The target is the Fe2+/Zn2+ uptake regulation protein from Mycobacteriaceae.

Target sequence: MSSPAAPRRRRATVKQRTVLEVLRAQENFRSAQQLYQDIRQNQQLRIGLTSVYRILRALAADRIAETQRAEDGEILYRLRTEAGHRHYLLCRQCGRAVAFTPVDIEEHTRRLSRQHHYADVTHYVDLYGTCPLCQNTQP

Starting minibinder sequence: QATLRGRRVDVDIPRFQATIDPTDVTYRLFAPDPDDPGREVQVMRARAPARGDADDLMDQLSRVFMRMLDRLFELAAADAVLDEPIEIDLDQ

Computed backbone of the complex, before any changes:
């Protein structure tokens, strides 16, 4: 057992805690770059973008964070607040999100999967629009 | 562009997208790029008027996405190769 492993594990824990605190600060979906810039500007921690991305992916894999794609395909993150599979109507300006369940699409997907002998078919449904708050800040 | 040549269309990770503007809804279907798994390519698109209340809009979204999913399975069965996204005609 060597000391290099212990410092590395401690450093990763500090970086993970910092990313979690930034996620807790807002409920809007944000990109890794937005979170990285927030950390660089408001935290006394030297962290690289690759580390932020890796931590966010790990948090999402552990279902601590949840993900959505922005309209341009960029992955966005926020702290997970509820269990279960969720789809969102996302404000493309501010990242606010409203959850919904597209029951008809879910059932149809299962039906087609059975018909074509596919197992474990997954899908993503992303809706984009402009929330009332962002509408009120436009002309 | 997407190419599906020599590969099955990956029907277990399609991503449906709808962008709701004041007058129109733009629908897109994305699939993973077989040559770059970290990227997506647009496979299908459609447009429809943004009319009616929220229930009408949800009905439209459901119908469009179900039709796109049907088409996706057809493309996978045909081993289709695409140069451009397929335009889904919603007037039928």
């Amino acid at each position: 057992m060597s000391s290099p492993a212990a410092p590395r594990r401690r450093r990763a824990t500090v970086k993970q805690r910092t990313v979690l605190e930034v996620l807790r600060a807002q409920e809007n979906f944000r990109s890794a770059q937005q979170l990285y810039q927030d950390i660089r500007q408001n935290q006394q921690l030297r962290i690289g973008l690759t580390s932020v991305y890796r931590i966010l992916r790990a948090l999402a894999a552990d279902r601590i964070a949840e993900t959505q794609r922005a309209e341009d395909g960029e992955i966005l993150y926020r702290l997970r607040t509820e269990a279960g599979h969720r789809h969102y109507l996302l404000c493309r300006q501010c990242g606010r999100a409203v959850a919904f369940t597209p029951v008809d699409i879910e059932e149809h997907t299962r039906r087609l999967s059975r018909q074509h002998h596919y197992a474990d078919v997954t899908h993503y449904v992303d809706l984009y629009g402009t929330c009332p708050l962002c509408q009120n800040t436009q002309p | 562009q997407a190419t599906l040549r020599g590969r099955r269309v990956d029907v277990d990770i399609p991503r449906f997208q709808a962008t709701i503007d004041p007058t129109d809804v733009t629908y897109r279907l994305f699939a993973p790029d077989p040559d770059d798994p970290g990227r997506e390519v647009q496979v299908m698109r459609a447009r429809a008027p943004a009319r009616g209340d929220a229930d009408d809009l949800m009905d439209q979204l459901s119908r469009v996405f179900m039709r796109m999913l049907d088409r996706l399975f057809e493309l996978a069965a045909a081993d289709a190769v695409l140069d451009e996204p397929i335009e889904i005609d919603l007037d039928q």

However plausible they look, the structures and binding effects described here are computed predictions, not measurements.

## Mutant 1: V11P/F16Y/T19N

Carrying V11P/F16Y/T19N, the binder is predicted to bind more strongly than the starting design. Binder Pro11 rests against target Tyr118 as valine did, and binder Asn19 inherits threonine's hydrogen bond to target Glu71. In the binder's first strand, Tyr16 keeps the backbone hydrogen bonds to target Tyr124 and Asp126 and the contact with Val125, but loses the one with His123.

Nearby, binder Ile20 gains a backbone hydrogen bond to target Arg92. That may help, though no single mutation can be credited. This mutant becomes the working design.

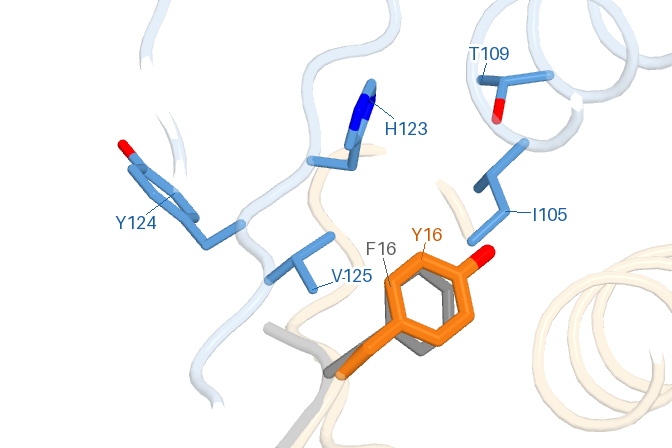
F16Y near target His123, Tyr124 and Val125, with the old side chain in gray, the new one in orange and target residues in blue. The close-ups each come from a single predicted structure, whose polar contacts are dashed; the text follows the consensus of the predictions, so the two can differ.

## Mutant 2: Y16F/M58Y/L69H

With Y16F/M58Y/L69H, the binder is expected to bind better than the working design. Binder position 16 returns to phenylalanine with its backbone pairing intact. In the binder's first helix, Met58 lay against target Phe100; Tyr58 also reaches target Pro102 and hydrogen-bonds to Asp104. Binder His69 only grazes target Leu112, whereas leucine touched His108, Thr109 and Leu112.

Tyrosine's ring and hydroxyl plausibly suit this partly oily, partly polar patch, but its contribution is not isolated. All three mutations are carried forward.

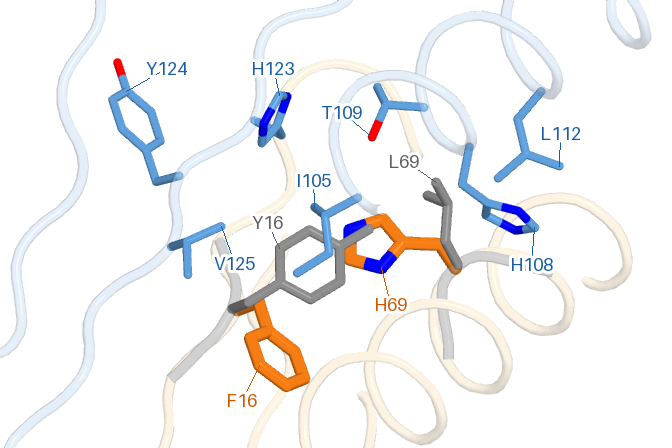
Y16F and L69H, with target His108, Thr109, Leu112, His123 and Val125.

## Mutant 3: R15K

R15K makes predicted binding weaker. In the binder's first strand, Arg15 lies against target Tyr124 and Asp126 and forms a salt bridge with the latter, close to the like charge of target Arg69. Lysine keeps the salt bridge and the unfavorable neighbor but loses the packing against Asp126. Positive charge alone therefore seems a poor substitute for arginine's broad, flat end group. The working design keeps Arg15.

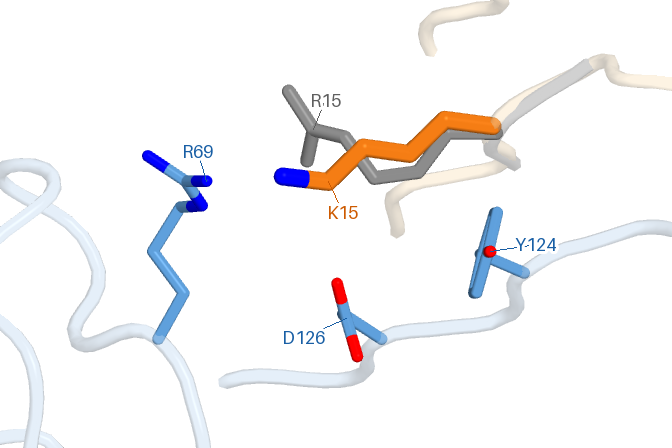
R15K beside target Arg69, Tyr124 and Asp126.

## Mutant 4: R15H

Relative to the working design, R15H seems to leave modelled complex formation unaffected. Binder His15 gives up the salt bridge, but it hydrogen-bonds to target Arg69 and Asp126 and nestles against both, as well as Tyr124. A flat, mostly neutral ring may trade charge attraction for less repulsion and come out even. The mutation is not adopted.

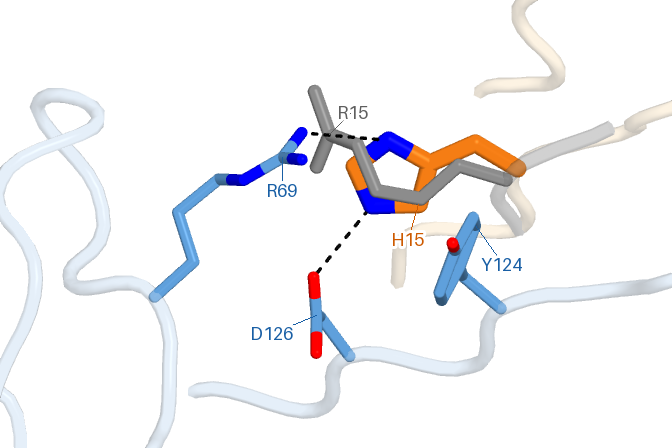
R15H among target Arg69, Tyr124 and Asp126.

## Mutant 5: A18W

The binder with A18W is predicted to underperform the working design by a wide margin. Binder Ala18, in the first strand, pairs through its backbone with target Asp126 and Tyr128. Tryptophan keeps those bonds and adds contacts with target Ile105, Val125 and Leu127.

Meanwhile, binder Leu61 loses its packing against target Leu127, as does binder Arg15 against target Asp126. The large indole probably crowds the interface, so added contacts need not mean a better fit. Ala18 stays.

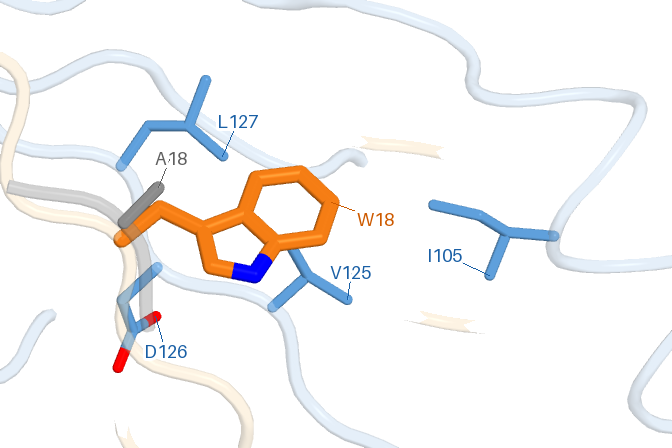
A18W with target Ile105, Val125, Asp126 and Leu127.

## Mutant 6: I13V/A18I/Y58F

The I13V/A18I/Y58F variant's computed affinity is roughly maintained. In a binder loop, Val13 touches target Thr122 and Tyr124 just as isoleucine did. Binder Ile18 adds a contact with target Leu127. Binder Phe58 holds on to target Phe100 and reaches Leu127, but leaves Pro102 and Asp104, forfeiting tyrosine's hydrogen bond.

New hydrophobic contacts may offset that loss, and in this combination position 18 accepts a moderately larger side chain. The working design is unchanged.

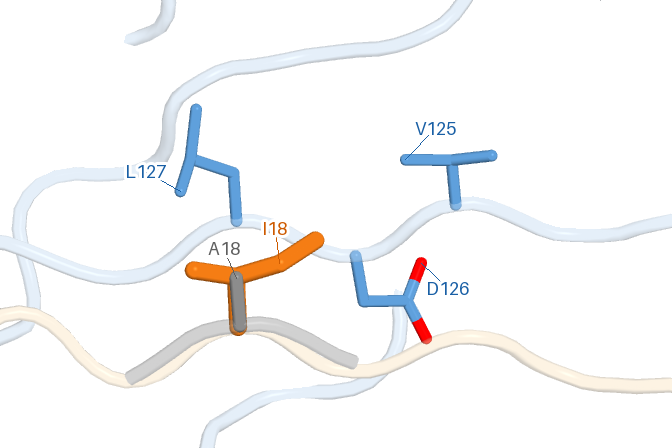
A18I next to target Val125, Asp126 and Leu127.

## Mutant 7: D12S

Carrying D12S, the design is probably a stronger binder, according to the prediction. In the loop before the binder's first strand, Asp12 only brushed target Tyr118, Val121 and Thr122. Ser12 makes a backbone-to-backbone hydrogen bond with target Thr122, extending the pairing between the chains. Since the bond involves no side chain, the small, uncharged serine presumably helps by letting the loop settle into place. D12S joins the working design.

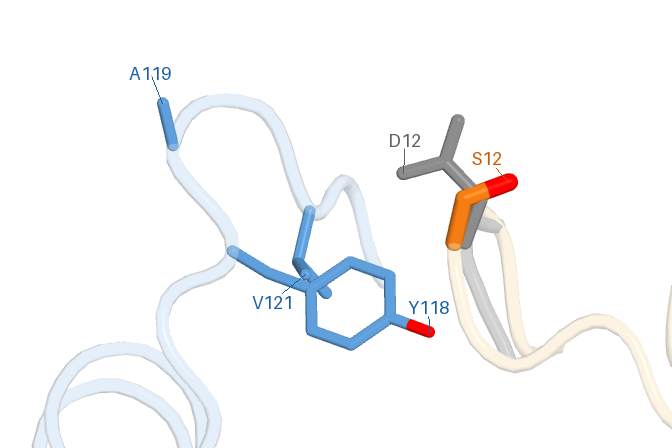
D12S near target Tyr118, Ala119 and Val121.

## Mutant 8: E40Q/D70L/F73M

With E40Q/D70L/F73M, the binder is expected to bind worse than the working design. Position 40, in the binder's third strand, hardly meets target Arg69 before or after. In the binder's first helix, Leu70 exchanges aspartate's hydrogen bond to target His108 for contact with Leu112. Binder Met73 still touches target Leu112, His116 and Tyr118, but misses Val121, which phenylalanine reached.

Either the lost hydrogen bond or the missing aromatic ring could be responsible. None of the mutations is kept.

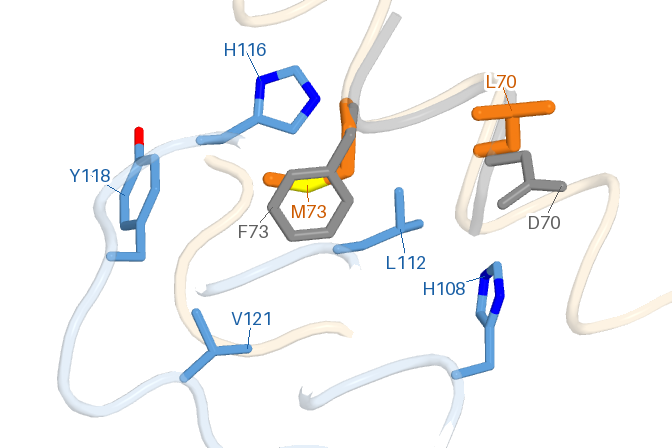
F73M and D70L, with target His108, Leu112, His116, Tyr118 and Val121.

## Mutant 9: S12Q/A18M/A76G

S12Q/A18M/A76G weakens modelled binding. Binder Gln12 preserves the backbone bond to target Thr122 and adds contact with Tyr118, while binder Met18 reaches target Leu127. Binder Gly76 loses alanine's faint contact with target Tyr118.

These contacts do not explain the decline. Glycine can destabilize a helix and methionine might crowd position 18, but neither is tested alone. The working design stands.

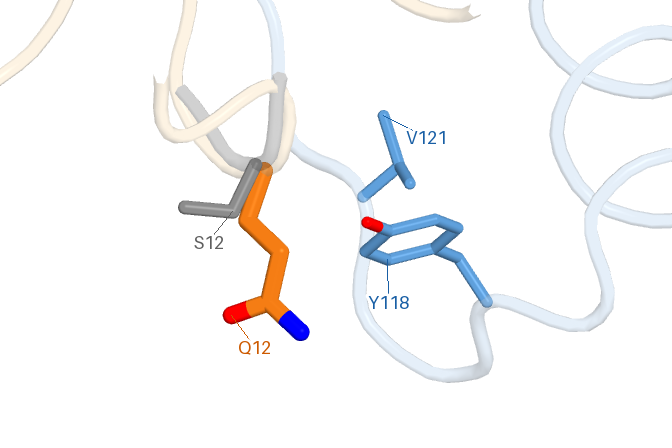
S12Q beside target Tyr118 and Val121.

## Mutant 10: I13S/A54V/Y58I

Compared with the working design, I13S/A54V/Y58I appears to leave predicted complex formation about the same. Binder Ser13 only skims target Tyr124, where isoleucine sat firmly, and binder Val54, like alanine, finds no lasting partner. Binder Ile58 keeps target Phe100 but loses Pro102.

Elsewhere, binder Ser12 gains contacts with target Tyr118 and Val121, which may compensate. Position 58 seems able to work with a nonaromatic hydrophobic side chain here. These mutations are not carried forward.

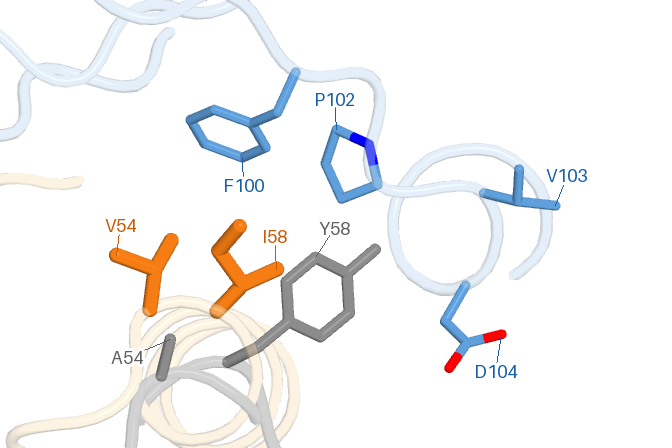
Y58I and A54V, with target Phe100, Pro102, Val103 and Asp104.

## Mutant 11: L61A

The binder with L61A is predicted to outbind the working design. In the binder's first helix, Leu61 made only glancing contact with target Leu127, yet the smaller alanine sits against it. Binder Ala18 now meets that same leucine, and binder Phe16 meets target Val125.

Removing bulk probably lets the binder's helix and strand seat more snugly. The gain comes even though binder Arg15 loses its packing and salt bridge with target Asp126, so those contacts appear dispensable in this setting. L61A enters the working design.

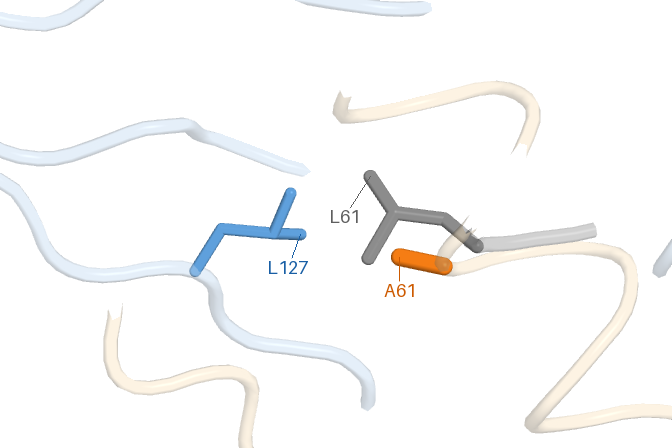
L61A next to target Leu127.

## Mutant 12: P14A/L57F/F73L

The P14A/L57F/F73L variant's computed affinity falls sharply. In the binder's first strand, Ala14 adds a backbone bond to target Thr122 but loses proline's packing against His123. In the helix, binder Phe57 makes fuller contact with target Leu127, while binder Leu73 retains target Leu112 and His116 but lets go of Tyr118 and Val121.

Lost packing at binder positions 14 and 73 is a likely cause, although their shares cannot be separated. The mutant is set aside.

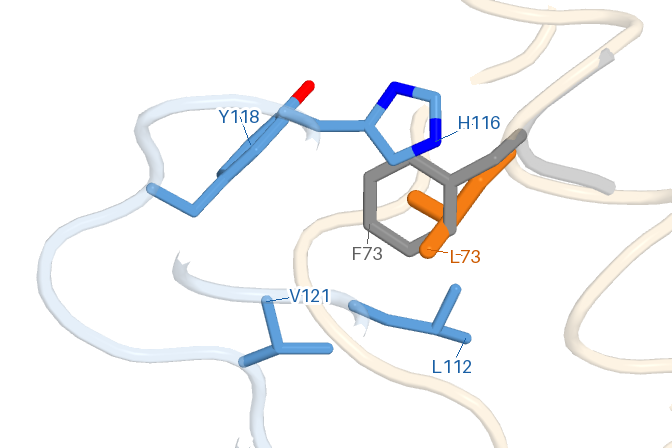
F73L with target Leu112, His116, Tyr118 and Val121.

## Mutant 13: P14L

Carrying P14L, the design is modelled as a probably weaker binder than the working design. Binder Leu14 still touches target His123 and pairs with Tyr124, and it adds a backbone bond to Thr122. However, binder Ile13 loses target Tyr124, binder Ile20 loses target Leu127, and binder Tyr58 loses the hydrogen bond it makes to target His87 in the working design.

Proline restricts the backbone, which may hold the strand in a shape that supports these other contacts. Pro14 stays.

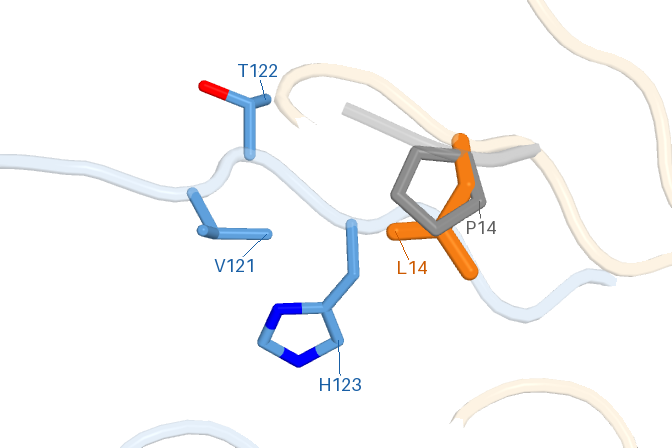
P14L near target Val121, Thr122 and His123.

## Mutant 14: R15E/A54V/D55G

R15E/A54V/D55G makes predicted binding much weaker. Binder Glu15 forms a salt bridge with target Arg69, relieving arginine's repulsion, but brings a negative charge close to target Asp126. Binder Val54 stays at the margin, and binder Gly55 loses a light contact with target Phe100. Binder Tyr58 also parts from target His87.

Repulsion between the acids and a glycine-loosened helix are both plausible causes. The working design is retained.

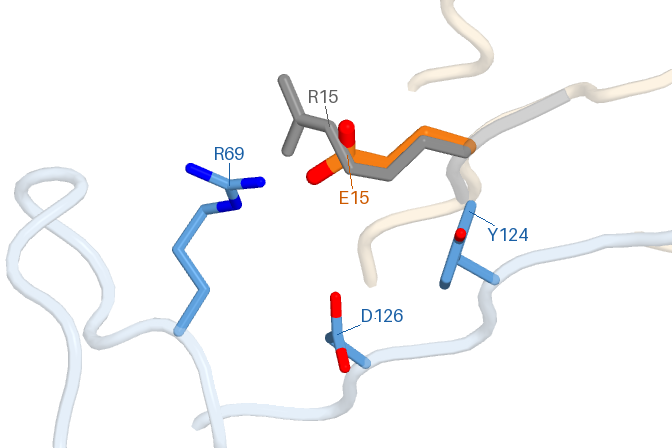
R15E with target Arg69, Tyr124 and Asp126.

## Mutant 15: P14E

Relative to the working design, P14E seems to strongly disfavor complex formation in the prediction. Binder Glu14 gains the backbone bond to target Thr122, as alanine and leucine did, but no longer lies against His123. Binder Ile13, Ile20 and Tyr58 lose the same contacts as with P14L.

Leucine keeps the contact with target His123 and costs less, which suggests that proline supplies both backbone shape and a useful nonpolar surface. P14E is not kept.

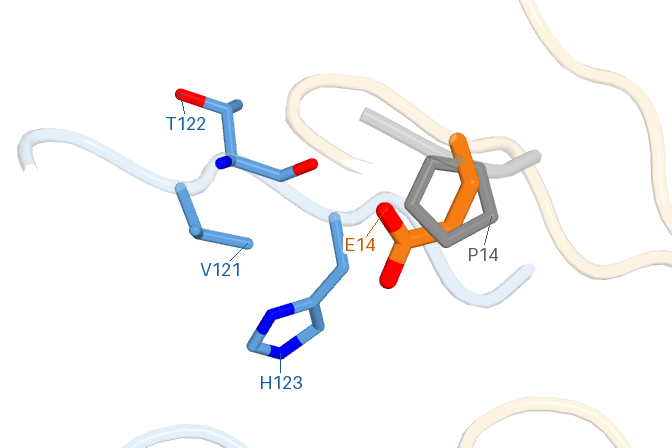
P14E beside target Val121, Thr122 and His123.

## Mutant 16: D55L

The binder with D55L is expected to roughly match the working design. In the binder's first helix, Asp55 scarcely reached target Phe100, whereas leucine rests against it. The pairing is chemically sensible, but this contact may be too peripheral to matter. Asp55 remains.

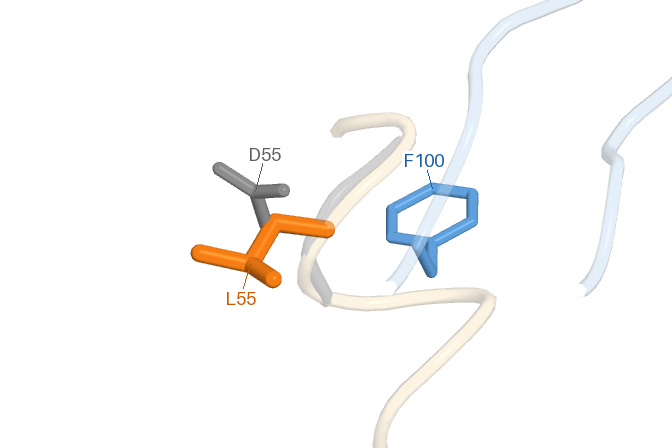
D55L next to target Phe100.

## Mutant 17: Y58N/F65R/M66R

The Y58N/F65R/M66R variant's predicted affinity drops steeply. Binder Asn58 only grazes target Phe100, giving up tyrosine's contacts with His87 and Leu127. Binder Arg65 keeps target His123 but loses Ile105 and Val125, and binder Arg66 also loses target Ile105.

Both arginines form salt bridges with target Asp104, but these apparently cannot repay the loss of so much hydrophobic packing along the helix. The mutations are not adopted.

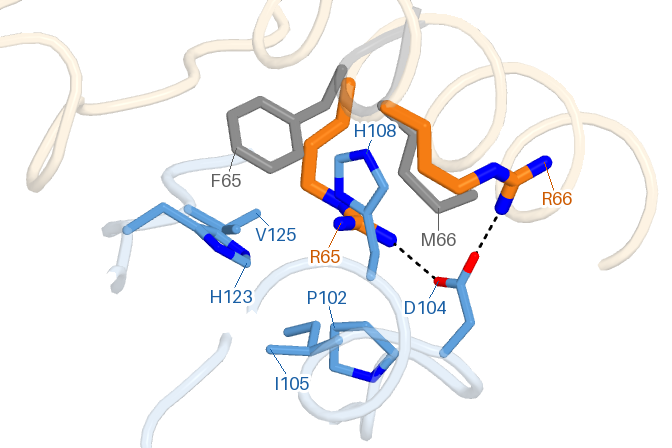
F65R and M66R, with target Asp104, Ile105, His108, His123 and Val125.

## The final design

The best design overall is mutant 11, which carries V11P/D12S/T19N/M58Y/L61A/L69H relative to the start. It is predicted to bind far better than the starting design, and its interface is modelled with confidence.

Final sequence: QATLRGRRVDPSIPRFQANIDPTDVTYRLFAPDPDDPGREVQVMRARAPARGDADDLYDQASRVFMRMHDRLFELAAADAVLDEPIEIDLDQ

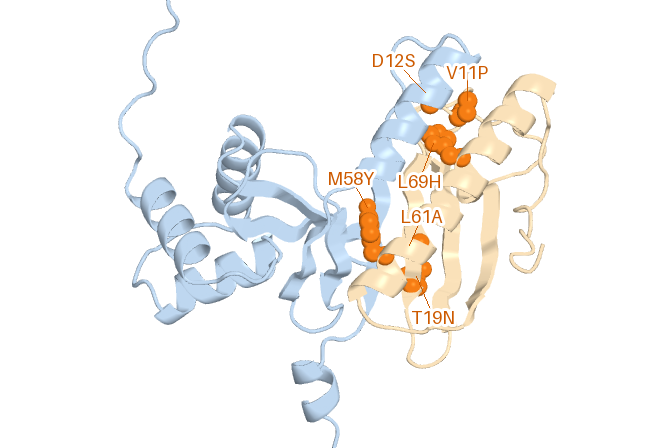
The whole final complex, with the target in pale blue, the binder in pale orange and side chains that differ from the start as orange spheres.

## What this target wants

The predictions favor a binder whose backbone, from Ser12 to Ile20, pairs with the target strand from Thr122 to Tyr128. Along this stretch of the binder, they prefer serine to aspartate at 12, proline at 14, and arginine or histidine at 15. Alanine suffices at 18, with isoleucine tolerated in one combination. At the strand's far end, binder Asn19 and Asp21 make polar contacts with target Glu71 and Arg92, respectively.

They also favor a largely hydrophobic face on the binder's first helix. This means tyrosine or another sizeable hydrophobic residue at 58 against target Phe100, and a small alanine at 61 against target Leu127. Binder Phe65 and Met66 cover target Ile105, binder Asp70 hydrogen-bonds to target His108, and binder Phe73 spans target Leu112, His116, Tyr118 and Val121. Except at 61, these helix preferences rest on mutations made in groups.

The predictions argue against replacing binder Pro14, putting lysine at 15 or putting tryptophan at 18. Less directly, they discourage an acid at 15, glycine in the helix, loss of the ring at 73, and polar or charged residues together at 58, 65 and 66. They tend to reward a close fit of strand and helix over added bulk or extra salt bridges.